# Fitting a Nanobody to a Helical Surface of a Niabella Protein

A protein surface that mixes charged, polar and oily side chains poses a chemical problem for any binder. Burying the oily groups is favorable, but polar groups buried along with them lose their water and need new partners. The site in this study, on an addiction module component from Niabella, was such a surface, with glutamates, a lysine and several amides lying among leucines and isoleucines on its helices. All structures and binding effects described here were computed, and none was measured.

Target sequence: MENNRNNERIVSLQLSNDEAIVLLEWLINFNQEEHSGLFEDQSEKRALWNLEALLEKNVTEILNPDYLEILAKARERLRDDA

Starting nanobody sequence: QVQLQESGGGLVQAGGSLRLSCAASGTLSGLRYIGWYRQAPGKEREFVATIFRYGALLYADSVKGRFTISRDNAKNTVYLQMNSLKPEDTAVYYCAVVLDNPIVPGSLDVYWGQGTQVTVSS

Here is the predicted structure of the unmutated complex.
């Protein structure tokens, strides 16, 4: 669904594998719910949907039968000490 | 409960095409993805293609450029168009749906179809 008239500048970001896994899981759950009053403009929702799609294409662990164990380990490695 | 019915398999010559269908019955609340997997005799089931709920597509390298996954939301059906088929594509093809489990937090429900045989002769 790319706009083919767009000469936009591309911004590239790097995430660790653990960051991408944890962020994708959060986005999947967040984007499924309506968040009344959280957004100032619909474009913010679009940006989050597009980010989820990008992560889905790059985080193949989500398709792994052991995904929930992989997610738990990624969360453990990233989590700050309480 | 979700039930999945694959169809469209068969015997085809190398270079030929087939279109697989996966019809889902039941409610797909909490959908994460719908995808296709395949299993050749004596091998582990392997990923082929998936479509995510917002339309992102992912393909295994071995089928990229030859296979196309699509979804008809009105019919609750996912398709796999397979072009330029090779003998190496011979396998049982399975449709899978992955949903969030609404009762057990952090758990997923996985539903599989019974599979459809694709045989590509040289």
């Amino acid at each position: 669904m790319e706009n083919n008239r767009n000469n936009e500048r591309i911004v590239s970001l790097q995430l660790s594998n653990d960051e991408a896994i944890v962020l994708l899981e959060w986005l999947i759950n967040f984007n499924q719910e309506e968040h009344s009053g959280l957004f100032e403009d619909q474009s913010e929702k679009r940006a989050l949907w597009n980010l989820e799609a990008l992560l889905e294409k790059n985080v193949t662990e989500i398709l792994n039968p052991d995904y929930l164990e992989i997610l738990a380990k990624a969360r453990e490695r990233l989590r700050d000490d309480a | 409960q979700v039930q999945l019915q694959e169809s469209g398999g068969g015997l085809v010559q190398a270079g030929g095409s087939l279109r697989l269908s996966c019809a889902a019955s039941g409610t797909l609340s909490g959908l994460r993805y719908i995808g296709w997997y395949r299993q050749a005799p004596g091998k582990e089931r392997e990923f082929v293609a998936t479509i995510f709920r917002y339309g992102a597509l992912l393909y295994a390298d071995s089928v990229k450029g030859r296979f196309t996954i699509s979804r008809d939301n009105a019919k609750n059906t996912v398709y796999l168009q397979m072009n330029s088929l090779k003998p190496e594509d011979t396998a049982v093809y399975y449709c899978a749906v992955v949903l969030d489990n609404p009762i057990v937090p952090g758990s997923l429900d996985v539903y599989w179809g019974q599979g459809t045989q694709v045989t590509v002769s040289s």

Residues are numbered sequentially along each chain, not by an antibody scheme, and the nanobody's three binding loops are called CDR1, CDR2 and CDR3. Each variant was made from and compared with the parent sequence, meaning the best design up to that point.

## CDR2 and its neighbors

Variant 1 combined Y33D in CDR1 with R53L in CDR2. The binder's Tyr33 had rested against target Leu63. Its Arg53 had formed a salt bridge with target Glu52, lain against Ile28 and Gln32, and hydrogen-bonded to the Ile28 backbone. The mutations left the predicted hold on the target looser than that of the parent sequence, and they were dropped. The variant could not be placed reliably on the target. Losing the salt bridge or setting a carboxylate beside a leucine could each have been responsible.

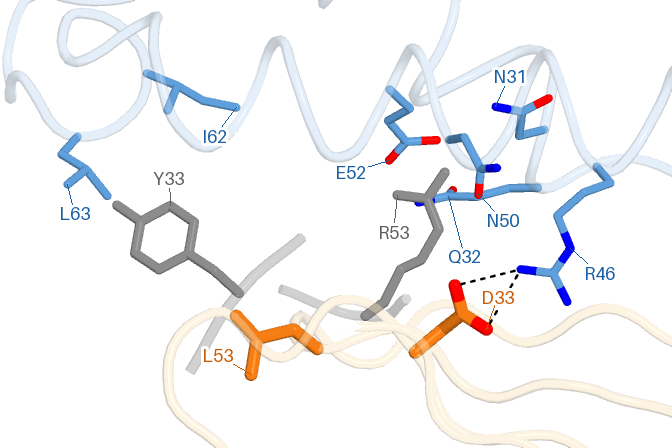
R53L and Y33D, with old side chains in gray, new ones in orange, and target residues including Gln32, Glu52 and Leu63 in blue. Each close-up shows one of several predicted models, with close polar atoms joined by dashes; a bond that most other predictions lack is treated as absent in the text.

Variant 2 carried A56T in CDR2, where the binder's alanine had touched target Ala53. Computed affinity went up, and this variant became the parent sequence. Thr56 hydrogen-bonded to target Glu56 and packed against both Glu56 and Lys57. The binder's Leu57 also gained a backbone hydrogen bond to target Lys57, while its Tyr54 stopped packing against target Asn31. Threonine offers a hydroxyl and a methyl group in little space, which plausibly suited the charged tips and hydrocarbon stems of these target residues.

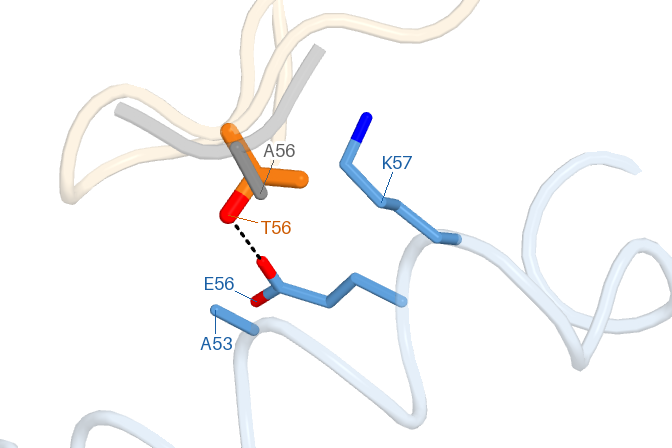
A56T beside target Ala53, Glu56 and Lys57.

Variant 3 made two CDR2 mutations, T50V and Y54V. The binder's Thr50 had contacted target Leu63, and its Tyr54 had leaned on target Glu52 while hydrogen-bonding to the Asn31 backbone. According to the prediction, the variant bound better than the parent sequence, and both mutations were carried forward. The valines kept the contacts with Leu63 and Glu52, although the tyrosine's hydrogen bond was gone. Exchanging a hydroxyl for a methyl may have given Leu63 a more compatible neighbor, but neither mutation was tested alone.

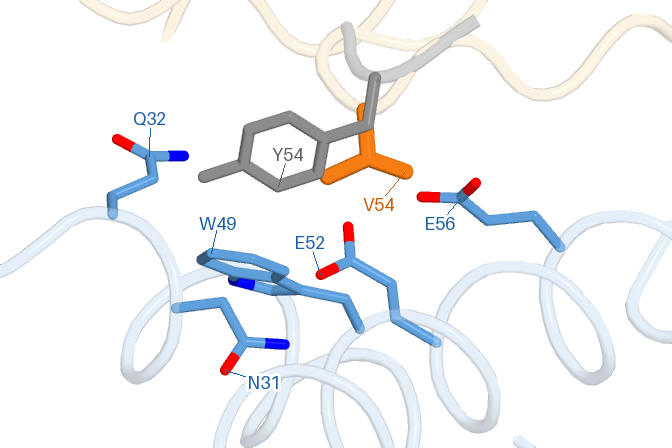
Y54V among target residues including Asn31, Trp49 and Glu52.

Variant 4 paired the reversion T56A with S107A in CDR3. The binder's Thr56 had touched target Ala53, Glu56 and Lys57, with a hydrogen bond to Glu56, whereas its Ser107 had only grazed target Leu68. Set against the parent sequence, the variant ranked about equally for predicted binding, so Thr56 and Ser107 stayed. Ala56 lost the Glu56 contacts, Ala107 still grazed Leu68, and binder Val54 gained contact with target Ala53. The threonine's hydrogen bond thus appeared dispensable in this setting, or else its loss was offset.

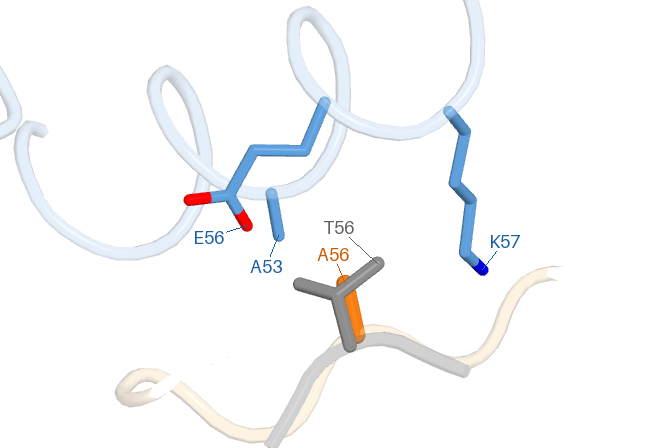
T56A with target Ala53, Glu56 and Lys57.

Variant 5 introduced V54R and I103L. The binder's Val54 had sat against target Glu52, and its Ile103, in CDR3, had made no lasting contact. The mutations left modelled affinity essentially unchanged and were not kept. Arg54 lay against target Trp49 instead, and Leu103 found no steady partner. No salt bridge appeared despite the nearby glutamates, so one packing contact may simply have replaced another.

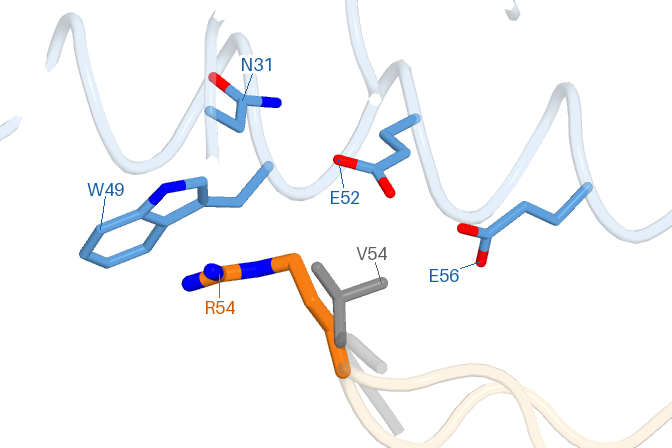
V54R near target Asn31, Trp49, Glu52 and Glu56.

Variant 6 combined F52Y and T56R in CDR2. The binder's Phe52 had packed against target Glu56 and Ile62, sharing that glutamate with the hydrogen-bonded Thr56. The pair was predicted to disfavor complex formation strongly and was discarded. No dependable bound arrangement emerged. An added ring hydroxyl might have crowded the interface, or the long arginine might have fitted poorly beside positively charged target Lys57.

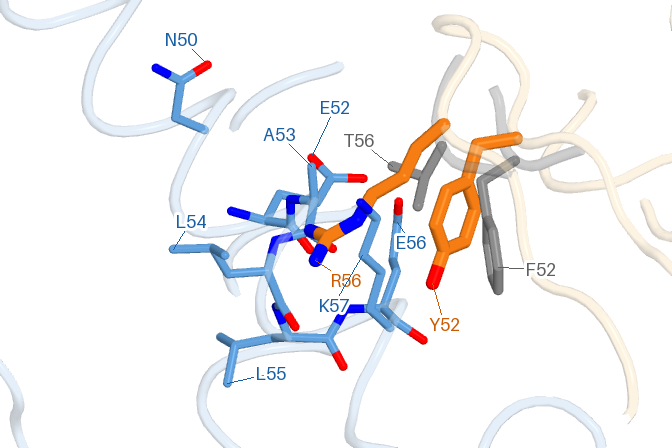
T56R and F52Y laid onto the parent's pose, with target residues including Ala53, Glu56 and Lys57.

## The rim at target Gln32 and the patch around Leu63 and Leu68

Variant 7 carried G30L in CDR1 and L58Q in CDR2. The binder's Gly30 had brushed target Gln32, and its Leu58 had rested on target Lys57. The predicted hold remained about as it was, and the parent sequence was retained. Leu30 stayed marginal, while Gln58 kept the packing and hydrogen-bonded to the backbones of target Glu56 and Lys57. Binder Tyr37 and Phe52 gained contacts with target Leu63. However, binder Arg32 lost a hydrogen bond to target Asn29, and binder Asp100 approached the like-charged target Glu25. Gains and losses may have cancelled.

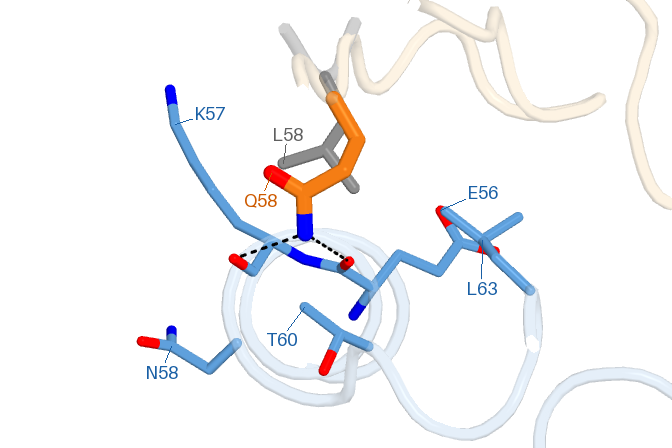
L58Q with target residues including Glu56, Lys57 and Leu63.

Variant 8 made the single mutation S107T, where the binder's serine had skimmed target Leu68. Computed affinity was about level, and the mutation was not adopted. Threonine made the same glancing contact, suggesting that its extra methyl had little to press against.

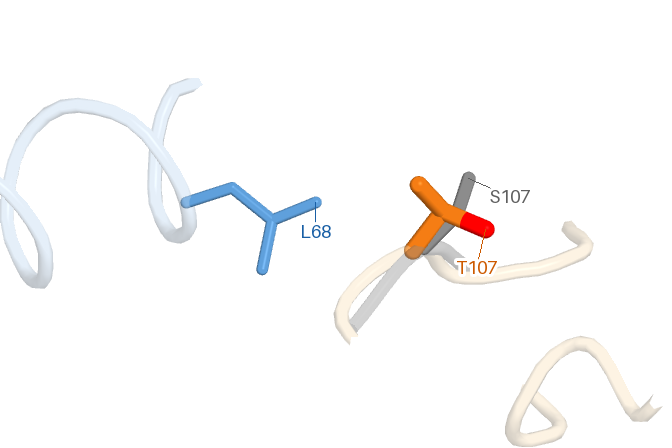
S107T next to target Leu68.

Variant 9 joined Y33D to G106A in CDR3. The binder's Tyr33 had lain on target Leu63, while its Gly106 had scarcely reached Leu68. The prediction had this variant binding far worse than the parent sequence, which stayed in place. Its position on the target was too uncertain to assign contacts. Both variants containing Asp33 had now fared poorly, consistent with a penalty for a short, charged side chain against a nonpolar patch, though each carried a second mutation.

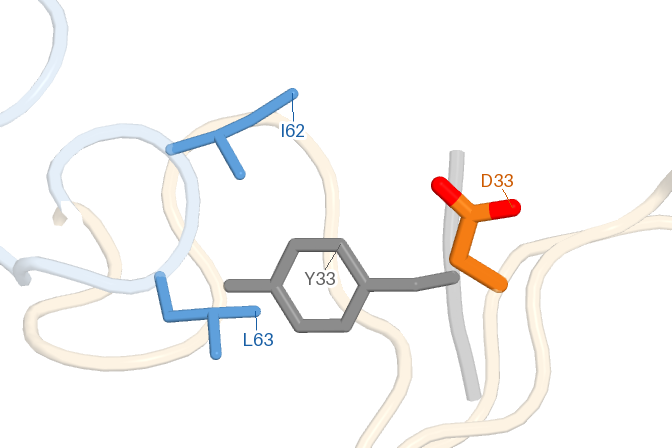
Y33D laid onto the parent's pose, beside target Ile62 and Leu63.

Variant 10 combined L31I in CDR1 with D100N in CDR3. The binder's Leu31 had made only slight contact with target Gln32, to which its Asp100 had hydrogen-bonded. Benchmarked against the parent sequence, the variant ranked higher for predicted binding and replaced it. Ile31 made a backbone hydrogen bond to Gln32, and Asn100 bonded to target Asn29, which lost its bond to binder Arg32. Binder Val54 also gained contact with target Ala53. Removing a negative charge near target Glu25 may have helped, as may a better-seated CDR1, but the credit could not be divided.

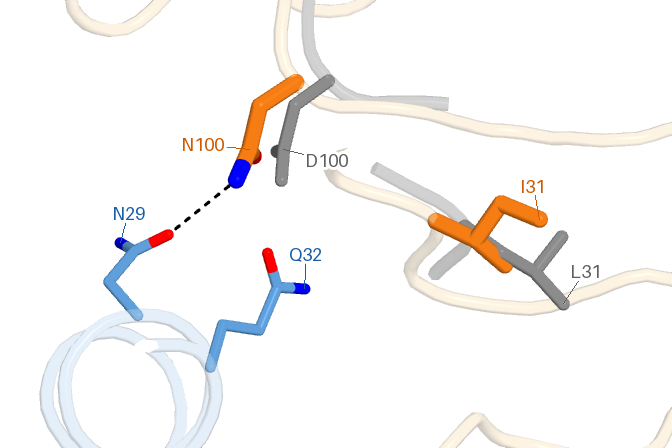
D100N and L31I with target Asn29 and Gln32.

## The stretch from target Trp49 to Leu63

Variant 11 carried T56F and the CDR3 mutation L108I. The binder's Thr56 had nestled among target Ala53, Glu56 and Lys57, bonding to the glutamate, and its Leu108 had touched target Leu68. The mutations severely compromised predicted affinity and were rejected. Phe56 kept all three neighbors without the hydrogen bond, and Ile108 reached both Tyr67 and Leu68 of the target. Binder Leu57 and Leu58, however, both lost contact with target Lys57, suggesting that the bulky ring had displaced this part of CDR2.

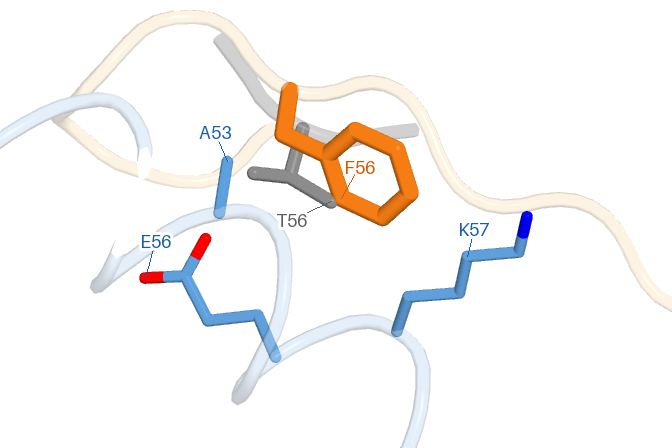
T56F beside target Ala53, Glu56 and Lys57.

Variant 12 paired V54R with L58H. The binder's Val54 had contacted target Glu52 and Ala53, and its Leu58 had lain along target Lys57. By the computation, the pair likely disfavored complex formation, and it was set aside. Arg54 met target Trp49 and bonded to the Asn31 backbone, while His58 met target Lys57 and Leu63 and bonded to the Glu56 backbone. Binder Arg32 and Phe52 gained contacts too, but binder Arg53 and Leu57 lost their hydrogen bonds to target Asn31 and Lys57, respectively. These mixed changes did not clearly explain the decline.

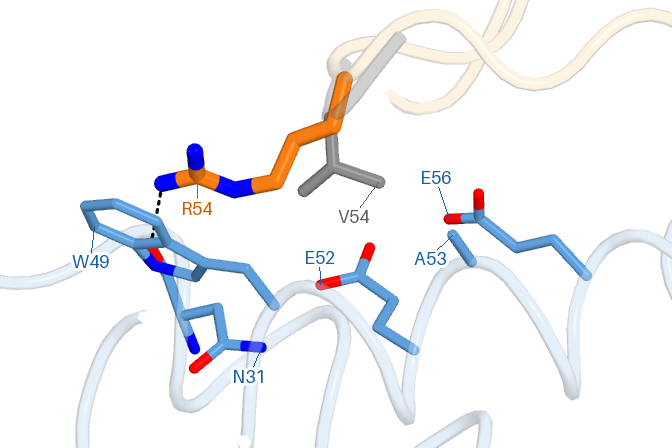
V54R among target residues including Asn31, Trp49 and Glu52.

Variant 13 introduced Y33R alone, replacing the binder ring that had rested on target Leu63. This left the modelled hold much as it was, and the parent sequence kept its tyrosine. Arg33 packed against target Ile62 and Leu63 and hydrogen-bonded to the Ile62 backbone. Meanwhile, binder Val50 lost touch with Leu63, and binder Leu57 lost its bond to target Lys57. Unlike aspartate, arginine has a long hydrocarbon stem, which probably stood in for the ring.

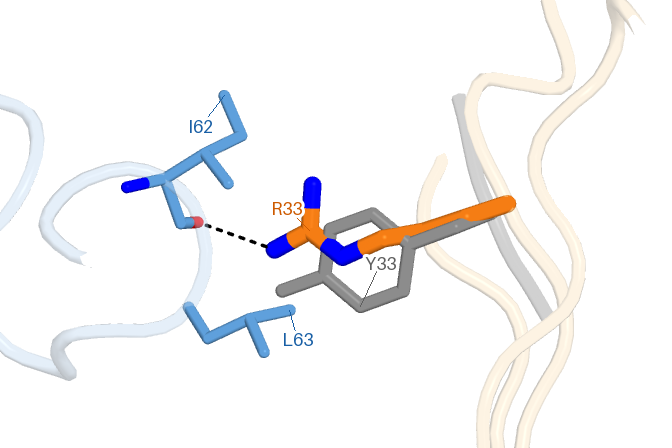
Y33R with target Ile62 and Leu63.

## The helix from target Glu25 to Gln32 and the surrounding loops

Variant 14 carried R32K in CDR1. The binder's Arg32 had formed a salt bridge with target Glu25 and packed against Ile28. Computed affinity fell sharply, and arginine was retained. Lys32 preserved the salt bridge but lost the Ile28 contact. The bond from binder Leu57 to target Lys57 also vanished, although variant 13 had tolerated that loss. Positive charge alone was apparently insufficient, and arginine's broad, flat guanidinium group may have provided a fit that lysine could not.

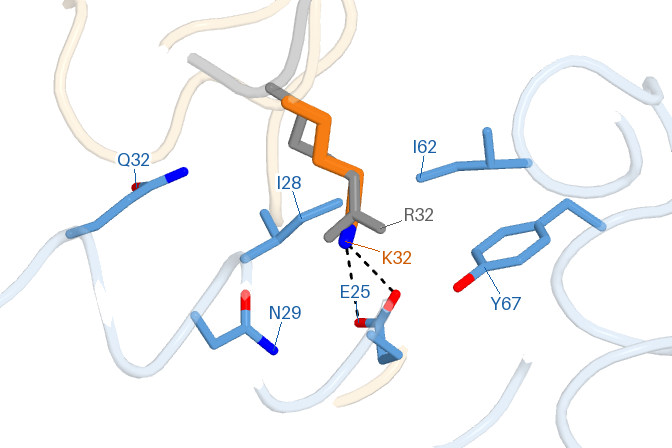
R32K with target residues including Glu25, Ile28 and Asn29.

Variant 15 made the mutation I31N, at a binder residue that had bonded through its backbone to target Gln32. According to the prediction, it bound about as well as the parent sequence, and Ile31 stayed. Asn31 of the binder kept that bond, though its Leu57 again lost the one to target Lys57. A main-chain contact would explain why such different side chains served equally.

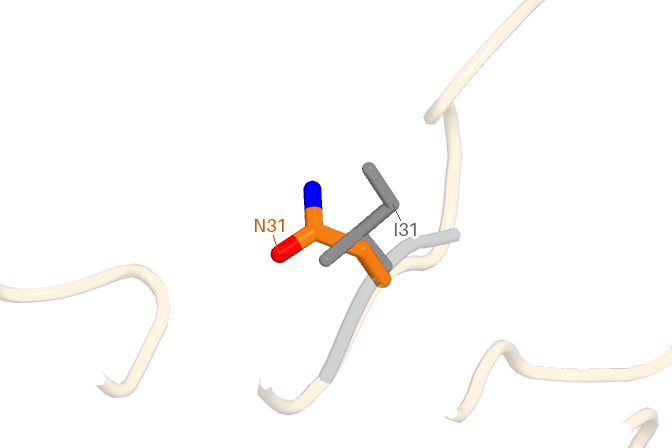
I31N on the binder, with no target residue near enough to be drawn.

Variant 16 applied S107T to the current parent sequence, whose Ser107 still lay at the fringe of target Leu68. The two designs ranked about equally for predicted binding, and serine remained. Thr107 hardly engaged the leucine, again suggesting a peripheral position.

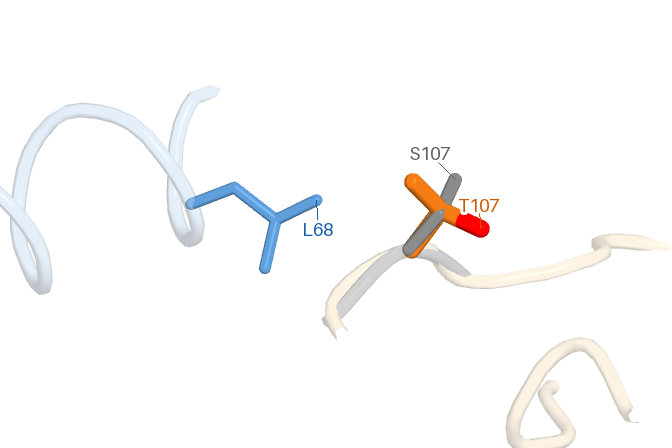
S107T and target Leu68.

Variant 17 combined R32S with the reversion V54Y. The binder's Arg32 had engaged target Glu25 and Ile28, and its Val54 had touched target Glu52 and Ala53. The mutations greatly reduced expected affinity and were not carried forward. No trustworthy placement was obtained. Serine has neither the charge nor the reach of arginine, and Tyr54 had been accommodated in earlier designs, so R32S was the likelier cause.

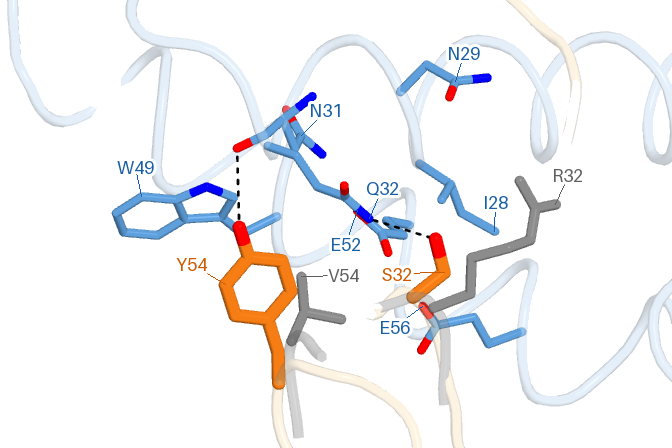
V54Y and R32S with target residues including Ile28, Asn31, Trp49 and Glu52.

Variant 18 carried G30E and N100Y. The binder's Gly30 had lightly touched target Gln32, and its Asn100 had hydrogen-bonded to target Asn29. The pair was predicted to make complex formation much less favorable and was dropped. Glu30 remained marginal, and Tyr100 pressed on Asn29 without bonding to it. Binder Ile31 and Leu57 lost their backbone hydrogen bonds, and binder Val54 parted from target Ala53. The large ring may have shifted the nanobody, or the added negative charge may have suited this acidic site poorly.

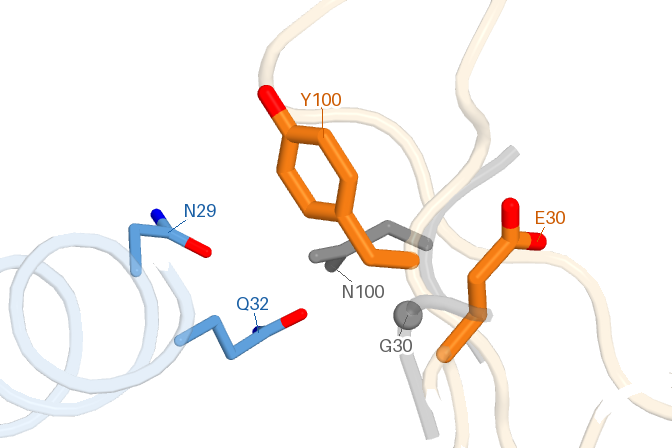
N100Y and G30E near target Asn29 and Gln32.

Variant 19 paired R53T with T56Y. In the parent sequence, Arg53 had bonded to the backbone of target Asn31 and lain against Gln32, while Thr56 had contacted target Ala53, Glu56 and Lys57. The mutations left the predicted hold far looser, and neither was kept. Thr53 only skimmed Gln32, and Tyr56 retained the packing but not the hydrogen bond to Glu56. As with Phe56, binder Leu57 and Leu58 disengaged from target Lys57. Both the bulk at position 56 and the lost reach at position 53 could have contributed.

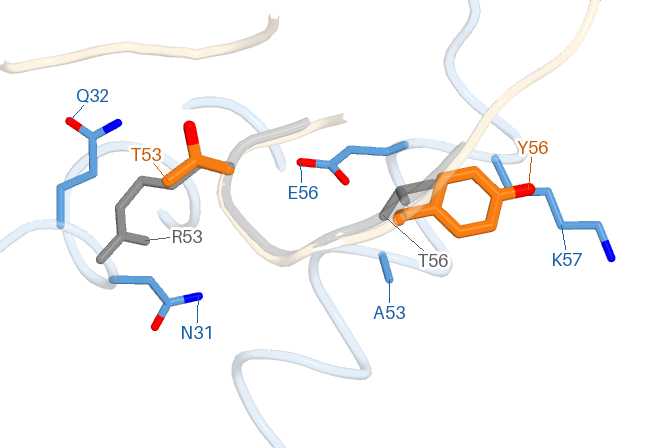
T56Y and R53T with target Asn31, Gln32, Ala53, Glu56 and Lys57.

## The interface as a whole

The best design was variant 10, which carried L31I, T50V, Y54V, A56T and D100N. It was predicted to bind far better than the starting nanobody, with moderate confidence in the modelled interface.

Final sequence: QVQLQESGGGLVQAGGSLRLSCAASGTLSGIRYIGWYRQAPGKEREFVAVIFRVGTLLYADSVKGRFTISRDNAKNTVYLQMNSLKPEDTAVYYCAVVLNNPIVPGSLDVYWGQGTQVTVSS

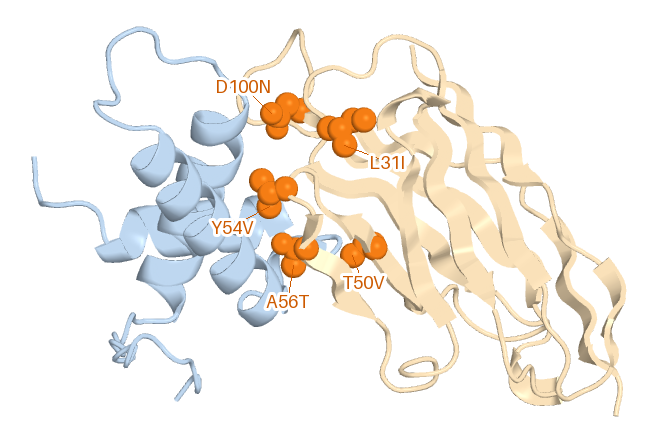
The final complex, with the target in pale blue, the binder in pale orange and the side chains that differ from the start as orange spheres.

Along the target helix from Glu25 to Gln32, the predictions favored a binder with arginine at position 32, where it supplied both a salt bridge to Glu25 and packing against Ile28. This was the clearest preference, since even lysine was a poor substitute. The best design also used a long Arg53 to reach the target Asn31 backbone, a small neutral Asn100 to bond with target Asn29, and the backbone of residue 31 to hold target Gln32.

Over the target's nonpolar Ile62, Leu63 and Leu68, the favored binder presented hydrocarbon surface through Tyr33, framework Phe47, Val50, Phe52 and Leu108, with arginine an acceptable alternative at position 33. Against target Glu52 to Lys57, it placed compact residues, Val54 and Thr56, with Leu57 and Leu58 alongside the lysine. Binder position 107 accepted the small side chains tried, and position 31 accepted a polar one.

The predictions argued against replacing binder Arg32. Less directly, because the evidence came from paired mutations, they also argued against aspartate at position 33, shorter side chains at 53, bulky ones at 56, and the combination of Glu30 with Tyr100. Extra hydrogen bonds did not by themselves improve predicted binding, and the favored design was one that fitted each part of the site while preserving the neighboring contacts.